The starting design is an antibody Fv against a TusA-related sulfurtransferase from Betaproteobacteria. Every structure and binding effect here is computed, and none is measured.

Target: MKTLDVCGLSCPEPVVRTQAALKALPAGESLAVLADTATARDNILRTATQAGCRVRADNDGDAFRIVLTKA

Starting design: VH: QVQLQESGPGLVKPSETLSLTCTVSGGSVSSDGYKWGWIRQPPGKGLEWIGSIFYNGYTRYNPSLKSRVTISVDTSKNQFSLKMNSMTAADTAVYYCARIALIDDSLGGNRNDEDGNYWGQGTLVTVSS VL: QSALTQPPSVSGAPGQRVAISCTGSSANKFELDSVHWYQQLPRTAPKLLIYGDDERASGVPDRFSGSQSGTSASLVITGLQPEDEADYFCQSIGFPGFAIVFGTGTKVTVL

Predicted starting complex, target first:
């Protein structure tokens, strides 16, 4: 699964980079996004859902692995 | 052309602290596109990531080493450093510094039209009485 | 620490095809994330060959290719050359903590 690491980045960079990666992602494919704050997780989930992706997020301690599947 | 060079002692006594510095030339440690990492390789064995730092101070460490490792960056000197406490014979290895792509955590590579290998040449650190 | 398992060695004659597998541990919580591949010539630092499963780094010949299918990744060398004799390592993200994890390493021997 293609992976995007946005840990350590300040708002709005996690969302901006996720949007760029989604634009390049073929339809039906998935992207794993690694984020280090709940704010980044929530903003990524909201933005991807509004773009029509199926989304899920899993905790990894205090960090998050977010899987986005492009429609 | 970006170059990375490790510096520090080649011999460390058991229980003491290893201190290494990586000097970056031809580029900036403050680049928004890259993190900076330390990797080690015991003689004749595989690669082990120690940790990485982004110039804003965000660090990530190998969980098996985290309790005794500190990585720091000095943007004014264009350097980043490794401290590892409580050294033992098992820590004898070649220590590399490397440039890490921020976006995907790949090490030391050119992704676009850049040429080169962005690993340091490595420095052997022996832990011996 | 999560481990990525590689065969200890593979060999081939000049011009032949060799493949190196990289397999995630059954203890991994998730599918295998992006896999990167490194070549290490004797007494040198590693060099990035393949990133993001299948993208060649700058200057890497097209006889090197990568692929991934969920829990396993593969590096393929076609048209094997004497200079390809080296150690090869895969790398991905391990859990917990999004640690960088290397594979156990594979020695390629050119017969």
């Amino acid at each position: 699964m293609k992976t995007l690491d946005v840990c350590g980045l300040s708002c709005p960079e996690p969302v901006v980079r996720t949007q760029a990666a989604l634009k390049a992602l073929p339809a039906g494919e998935s992207l794993a996004v690694l984020a280090d704050t709940a704010t980044a997780r929530d903003n990524i989930l909201r933005t991807a859902t509004q773009a029509g992706c199926r989304v899920r997020a899993d905790n990894d301690g205090d960090a998050f692995r977010i899987v986005l599947t492009k429609a | 052309q970006v170059q990375l060079q490790e510096s520090g002692p080649g011999l460390v006594k058991p229980s003491e602290t290893l201190s290494l510095t990586c000097t970056v030339s031809g580029g900036s440690v403050s680049s928004d596109g890259y993190k900076w990492g330390w990797i080690r390789q015991p003689p004749g064995k595989g690669l082990e990531w120690i940790g990485s730092i982004f110039y804003n101070g965000y660090t990530r460490y190998n969980p098996s080493l985290k309790s005794r490792v500190t990585i720091s960056v000095d943007t004014s000197k264009n350097q980043f450093s490794l401290k590892m406490n409580s050294m033992t014979a098992a820590d004898t290895a070649v220590y590399y510094c490397a440039r890490i792509a921020l976006i995907d955590d790949s090490l030391g590579g050119n992704r676009n039209d850049e040429d080169g290998n962005y690993w340091g040449q490595g420095t052997l650190v022996t832990v011996s009485s | 620490q999560s481990a990525l398992t590689q065969p200890p060695s593979v060999s081939g004659a000049p011009g032949q095809r060799v493949a190196i597998s990289c397999t995630g541990s059954s203890a991994n919580k998730f599918e295998l994330d992006s896999v990167h591949w490194y070549q290490q010539l004797p007494r040198t630092a590693p060099k990035l060959l393949i990133y993001g499963d299948d993208e060649r780094a700058s200057g890497v010949p097209d006889r090197f290719s990568g692929s991934q299918s969920g829990t396993s990744a593969s590096l393929v060398i076609t048209g094997l050359q004497p200079e390809d004799e080296a150690d090869y390592f895969c790398q991905s993200i391990g859990f917990p903590g999004f640690a960088i994890v290397f594979g156990t390493g594979t020695k390629v021997t050119v017969l």

Numbering runs sequentially along each chain, not by an antibody scheme. Binder residues carry VH or VL, and all others are the target's.

The Fv sits along the target's first strand. VH Ile103 and VL Ser34 hydrogen-bond to its backbone, VH Lys35 and VH Arg60 form salt bridges with Asp5, and VL Asp54 pairs with Lys2. CDR-H2 covers the Cys7 to Leu9 loop, while CDR-L3 lies over Leu34 and the stretch from Asp60 to Arg65.

## Mutant 1

The changes are VH serine 106 to aspartate, VL glycine 94 to alanine and VL phenylalanine 98 to leucine. Only the phenylalanine has steady contacts, reaching Cys7, Leu34, Asp60 and Ala63 through Arg65. Together, they shift predicted binding favorably, and this mutant becomes the template.

VL Leu98 keeps Leu34 and Ala63, and the other new residues make no lasting contact. VH Leu102 gains a backbone hydrogen bond with Asp5, and VH Asp105 no longer crowds that like charge. Either could help, but no single change can be credited.

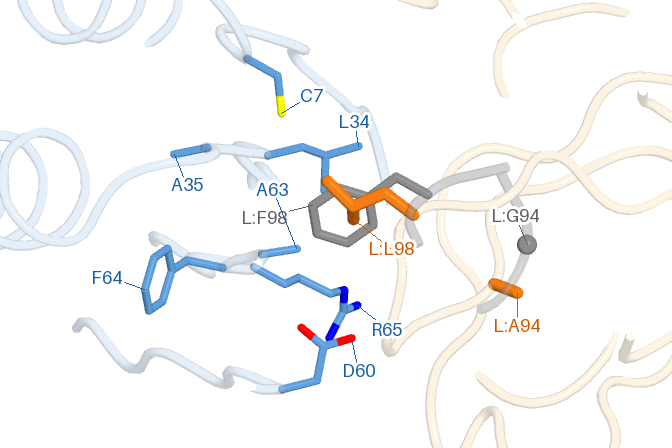
VL phenylalanine 98 to leucine and glycine 94 to alanine near Leu34, Ala63 and Arg65, with old side chains gray, new ones orange and target residues blue. Throughout, dashed lines are the polar contacts of just the one model drawn; the text follows the consensus of the predictions, so the two can differ.

## Mutant 2

VH leucine 102 to alanine alters a CDR-H3 residue that rests against Asp5 and bonds to its backbone. The mutant is predicted to bind more loosely than the template, which stays.

Alanine loses both interactions. The larger side chain probably helps hold the loop where the backbones can pair.

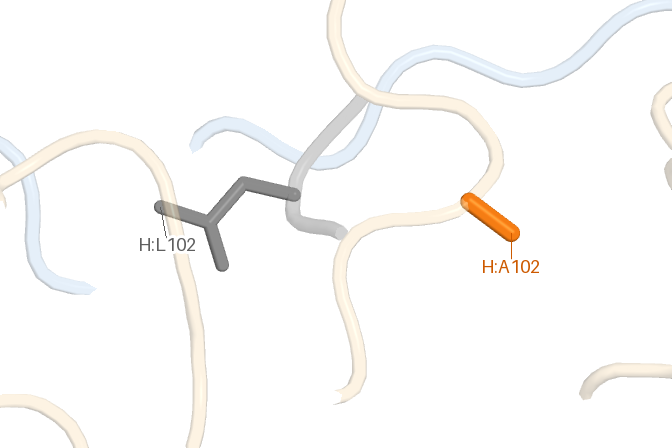
VH leucine 102 to alanine, with the old binder laid onto the new pose.

## Mutant 3

This mutant combines VH tyrosine 58 to arginine, VH glycine 108 to glutamate and VL aspartate 33 to threonine. The tyrosine covers Cys7, Gly8 and Asp36, the glycine has no steady partner, and the aspartate pairs with Arg65. Predicted binding is impaired, so the changes are dropped.

VH Arg58 forms a salt bridge with Asp36 but leaves Cys7 and Gly8. VH Glu108 grazes the helix, and VL Thr33 meets Thr3. The new bridge may not repay the lost Arg65 pairing and loop cover.

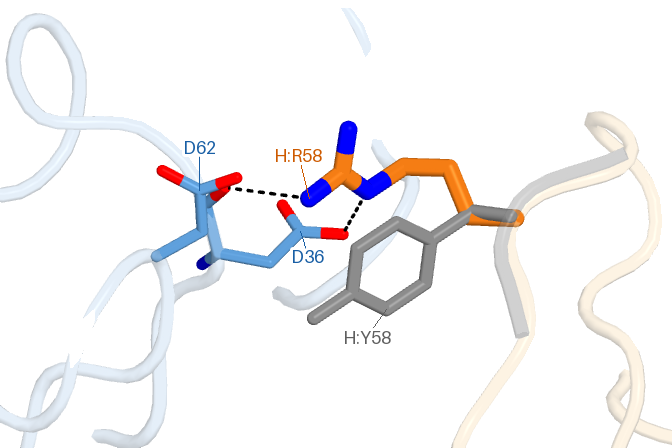
VH tyrosine 58 to arginine near Asp36 and Asp62, with the old binder laid onto the new pose.

## Mutant 4

VH isoleucine 103 to tyrosine replaces a CDR-H3 side chain lying against Leu4. With this change the modelled complex strengthens, and it becomes the template.

Tyrosine keeps Leu4 and extends to Ala21 in the helix. It may suit this spot through its reach, its polar tip or its lack of branching next to the backbone.

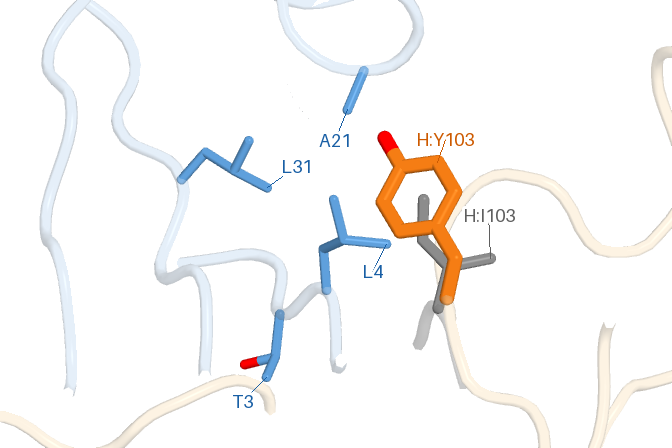
VH isoleucine 103 to tyrosine beside Thr3, Leu4, Ala21 and Leu31.

## Mutant 5

VH tyrosine 58 to leucine changes the CDR-H2 residue over Cys7, Gly8 and Asp36. Placed in the template, it shifts predicted binding sharply for the worse and is set aside.

Leucine retains only Asp36 and the pose moves. VH Phe54 slides from Leu9 to Cys7 and Gly8, and the backbone bonds from VH Asp32 to Arg17 and VH Leu102 to Asp5 break. Position 58 seems to influence how VH seats.

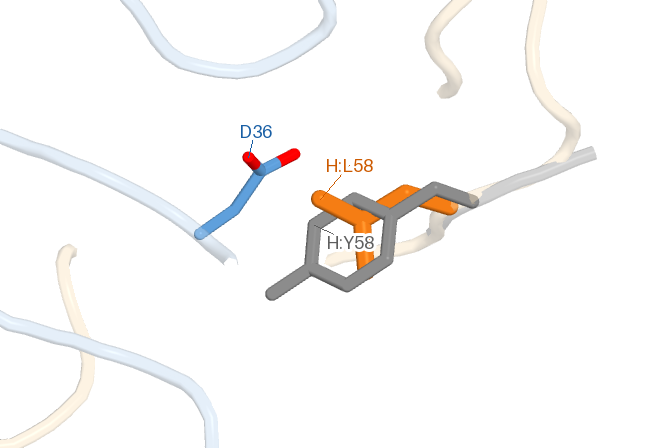
VH tyrosine 58 to leucine near Asp36, with the old binder laid onto the new pose.

## Mutant 6

The changes are VH tyrosine 103 to asparagine, VL glycine 52 to arginine and VL glycine 97 to lysine. The tyrosine touches Leu4 and Ala21, VL Gly52 has no steady contact, and VL Gly97 bonds to Asp60 through its backbone. The model gives a far looser binder, and the template stays.

VH Asn103 only skims the first strand, while VL Lys97 keeps the Asp60 bond. VL Arg52 brushes Lys2, which loses its salt bridge to VH Asp105. Added positive charge there is a plausible cause, though it is not isolated.

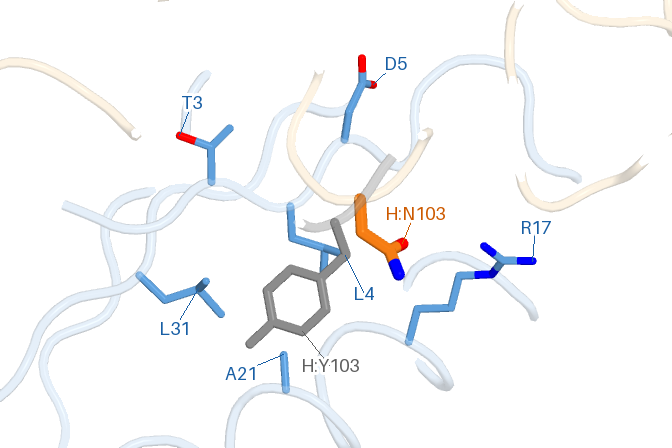
VH tyrosine 103 to asparagine near Leu4, Asp5 and Ala21.

## Mutant 7

VL phenylalanine 30 to methionine swaps a CDR-L1 ring resting on Asp58. Predicted binding is about unchanged, and the template is kept.

Methionine finds no steady partner, while VL Phe95 picks up Ala63 and Phe64. The Asp58 contact appears dispensable or readily offset.

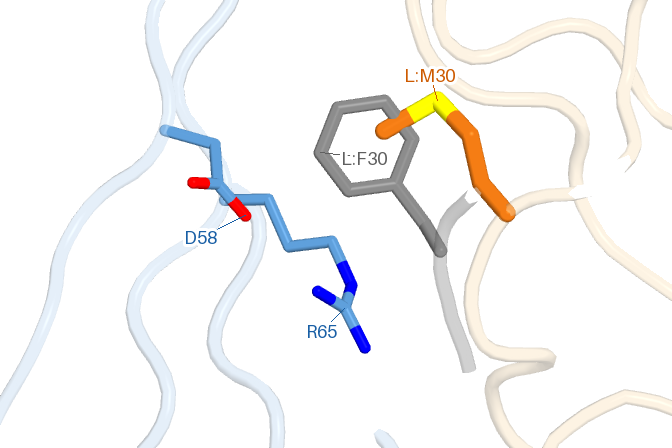
VL phenylalanine 30 to methionine near Asp58 and Arg65.

## Mutant 8

VH tyrosine 58 to serine removes the ring over Cys7, Gly8 and Asp36. The modelled complex holds about as before, so the template stands.

Serine touches just Gly8, and VH Phe54 stays on Leu9. Since serine is tolerated where leucine is not, a hydroxyl or the Gly8 contact may matter more than bulk.

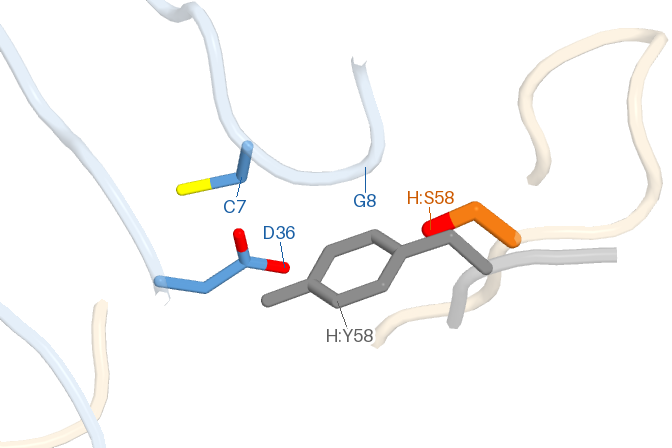
VH tyrosine 58 to serine beside Cys7, Gly8 and Asp36.

## Mutant 9

VL phenylalanine 95 to histidine alters a CDR-L3 ring lying against Arg65. It moves predicted binding unfavorably and is not kept.

Histidine leaves Arg65 and hydrogen-bonds to Asp60, while VH Asp104 loses its backbone pairing with Thr3. A nonpolar ring probably suits the long arginine side chain better, and an exposed hydrogen bond may earn little against water.

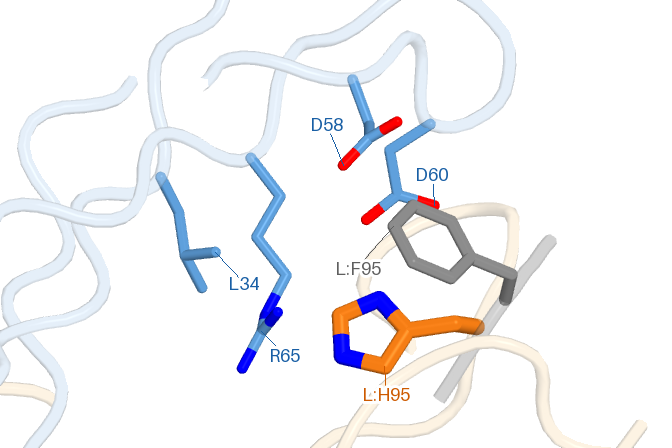
VL phenylalanine 95 to histidine near Asp60 and Arg65.

## Mutant 10

VL serine 34 to lysine replaces a small CDR-L1 residue that touches Lys2 and hydrogen-bonds to Thr3. This mutant is expected to bind far more loosely than the template and is dropped.

The new lysine sits close to Lys2, and both its own position and VH Asp104 lose their bonds to Thr3. Repulsion and extra bulk likely pry the binder from the strand.

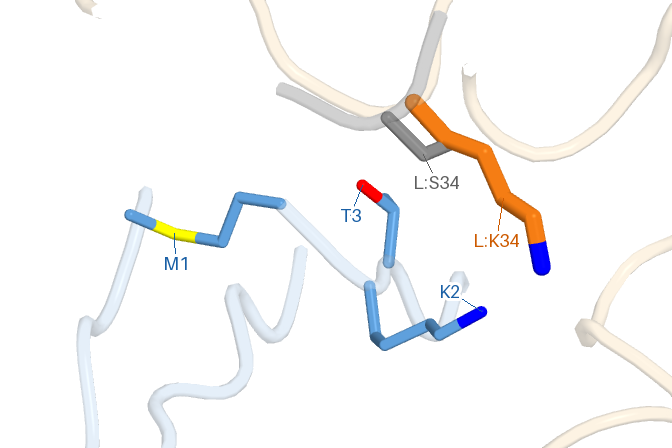
VL serine 34 to lysine beside Met1, Lys2 and Thr3.

## Mutant 11

This mutant carries VH tyrosine 58 to glycine, VL isoleucine 93 to threonine and VL glycine 97 to alanine. The old residues respectively cover Cys7, Gly8 and Asp36, touch Leu34, and bond to Asp60. Computed binding is heavily impaired, leaving the template in place.

VH Gly58 has no steady contact, VL Thr93 keeps Leu34, and VL Ala97 loses the Asp60 bond. The pose moves and VH Phe54 leaves Leu9. The resemblance to mutant 5 suggests position 58, but the other changes may contribute.

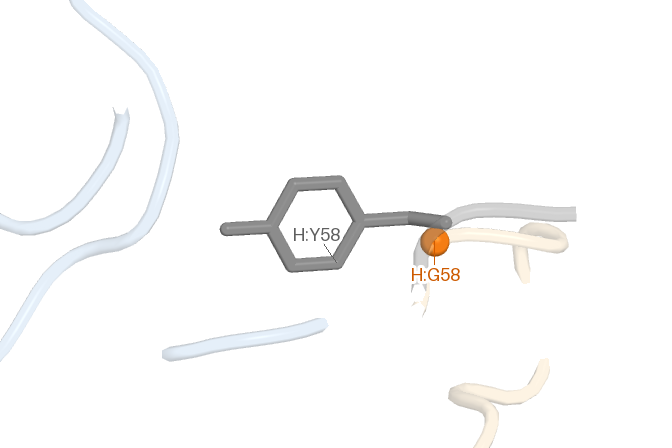
VH tyrosine 58 to glycine, with the old binder laid onto the new pose.

## Mutant 12

VL leucine 32 to phenylalanine changes a CDR-L1 residue that only brushes Met1 and Arg65. Owing to this change, the predicted complex strengthens, and it becomes the template.

The ring's own contacts are just as faint and do not explain the gain. VL Asp33 now reaches Ala32 and VL Phe95 reaches Ala63, although VL Gly97 loses its Asp60 bond. The effect may be indirect, through loop positioning.

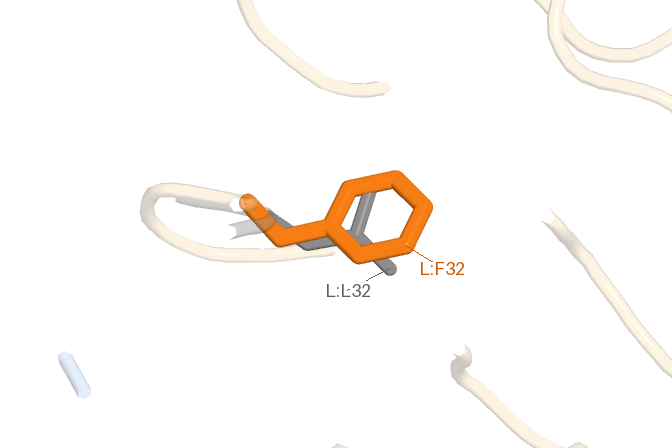
VL leucine 32 to phenylalanine.

## Mutant 13

VH tyrosine 103 to asparagine, now alone, replaces the ring on Leu4 and Ala21. It leaves predicted binding about where it was, and tyrosine is retained.

Asparagine keeps Leu4 without Ala21, so reaching the helix seems optional. This points toward the VL changes in mutant 6, although the template has changed since.

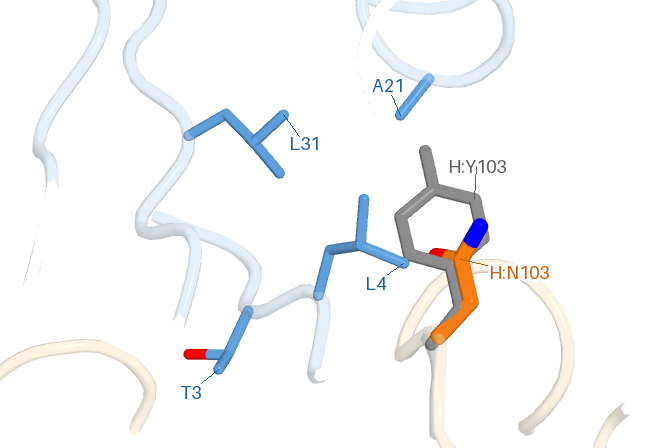
VH tyrosine 103 to asparagine near Leu4 and Ala21.

## Mutant 14

VH tyrosine 58 to isoleucine again changes the residue covering Cys7, Gly8 and Asp36. The prediction is a much looser binder, so the template stays.

Isoleucine merely grazes Asp36. As with leucine, VH Phe54 leaves Leu9 and VH Asp32 loses Arg17. Branched nonpolar side chains appear to fit poorly beside this loop.

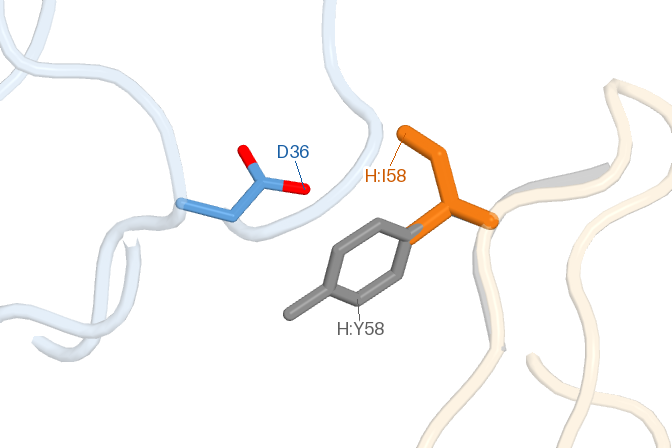
VH tyrosine 58 to isoleucine near Asp36, with the old binder laid onto the new pose.

## Mutant 15

VH aspartate 105 to tryptophan replaces a CDR-H3 salt-bridge partner of Lys2. Modelled binding is severely impaired, and the change is dropped.

Tryptophan spreads over Lys2, Ala24 and Leu25, while VH Tyr103 loses Ala21. VL Asp54 takes over pairing with Lys2, apparently without making up the loss. A compact acid seems to fit better than a large ring.

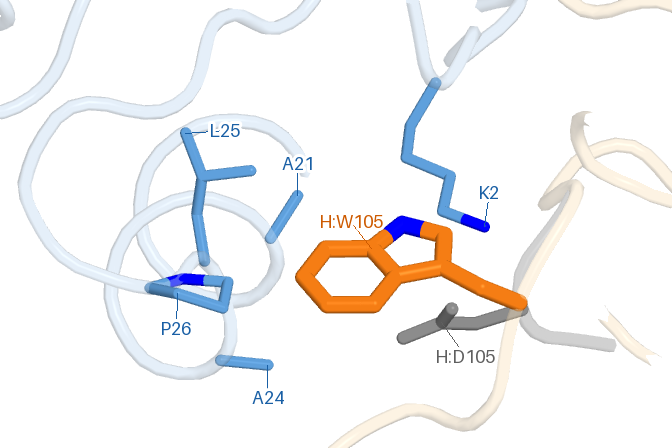
VH aspartate 105 to tryptophan near Lys2, Ala24 and Leu25.

## Mutant 16

VH tyrosine 58 to serine, in the current template, removes the ring from Cys7, Gly8 and Asp36. The predicted complex is about as stable as before, and tyrosine stays.

Serine only brushes Gly8, and VL Gly97 regains its Asp60 bond. Extensive contact at position 58 again looks unnecessary, provided its neighbors stay seated.

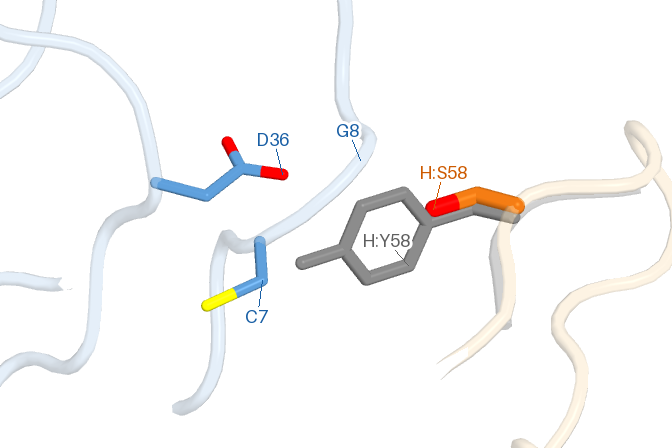
VH tyrosine 58 to serine near Cys7, Gly8 and Asp36.

## Mutant 17

VH aspartate 32 to tryptophan alters a CDR-H1 residue whose backbone bonds to Arg17. The change shifts computed binding unfavorably and is not carried forward.

Tryptophan leans on Arg17 without that bond, and VL Ser34 loses its Lys2 contact and backbone bond to Thr3. A small acid probably complements the arginine with less disturbance.

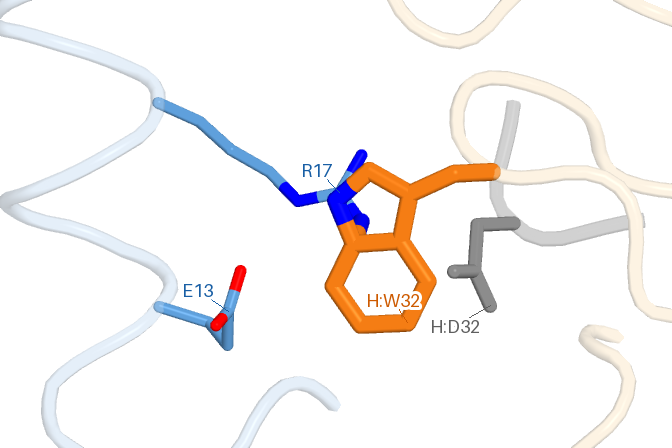
VH aspartate 32 to tryptophan near Glu13 and Arg17.

## Mutant 18

VH tyrosine 103 to isoleucine puts the starting residue in place of the ring on Leu4 and Ala21. The mutant is predicted to be looser than the template, which stays.

Isoleucine touches only Leu4, but so does the tolerated asparagine, so contacts do not explain the difference. Branching next to the backbone, or the lack of a polar group, may be responsible.

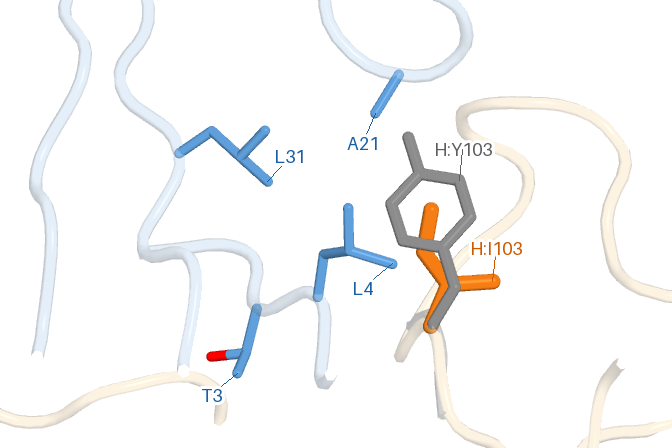
VH tyrosine 103 to isoleucine near Leu4 and Ala21.

## What the target wants

The best design is mutant 12, predicted to bind far better than the start, with a confidently modelled interface. It carries VH Tyr103, VH Asp106, VL Phe32, VL Ala94 and VL Leu98.

Final design: VH: QVQLQESGPGLVKPSETLSLTCTVSGGSVSSDGYKWGWIRQPPGKGLEWIGSIFYNGYTRYNPSLKSRVTISVDTSKNQFSLKMNSMTAADTAVYYCARIALYDDDLGGNRNDEDGNYWGQGTLVTVSS VL: QSALTQPPSVSGAPGQRVAISCTGSSANKFEFDSVHWYQQLPRTAPKLLIYGDDERASGVPDRFSGSQSGTSASLVITGLQPEDEADYFCQSIAFPGLAIVFGTGTKVTVL

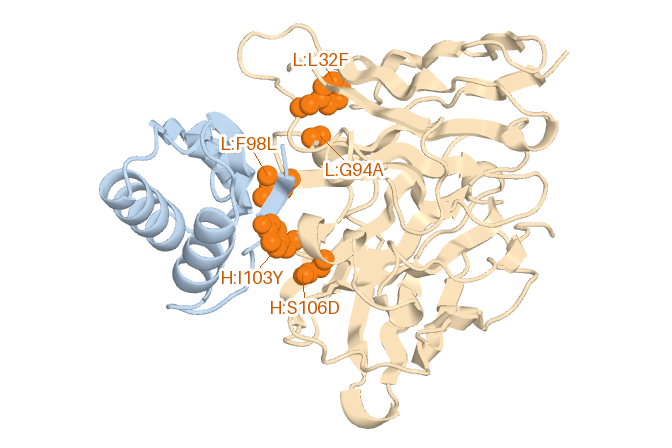
The whole final complex, with the target pale blue, the binder pale orange and side chains that differ from the start as orange spheres.

The predictions favor a close hold on the first strand, with VH Leu102 paired to Asp5, and VH Asp104 and a small, polar VL Ser34 bonded to Thr3. They favor aspartate at VH 105 for Lys2 and at VH 32 near Arg17, and the best design keeps the salt bridges from VH Lys35 to Asp5 and VL Asp33 to Arg65.

Tyrosine or serine suits VH 58, with VH Phe54 seated on Leu9, and tyrosine or asparagine suits VH 103. Phenylalanine is preferred at VL 95, against Arg65, and at VL 32, while VL Ile93 and VL Leu98 provide nonpolar cover for Leu34.

The predictions disfavor positive charge beside Lys2, tryptophan at VH 32 or 105, alanine at VH 102, leucine or isoleucine at VH 58, and isoleucine at VH 103.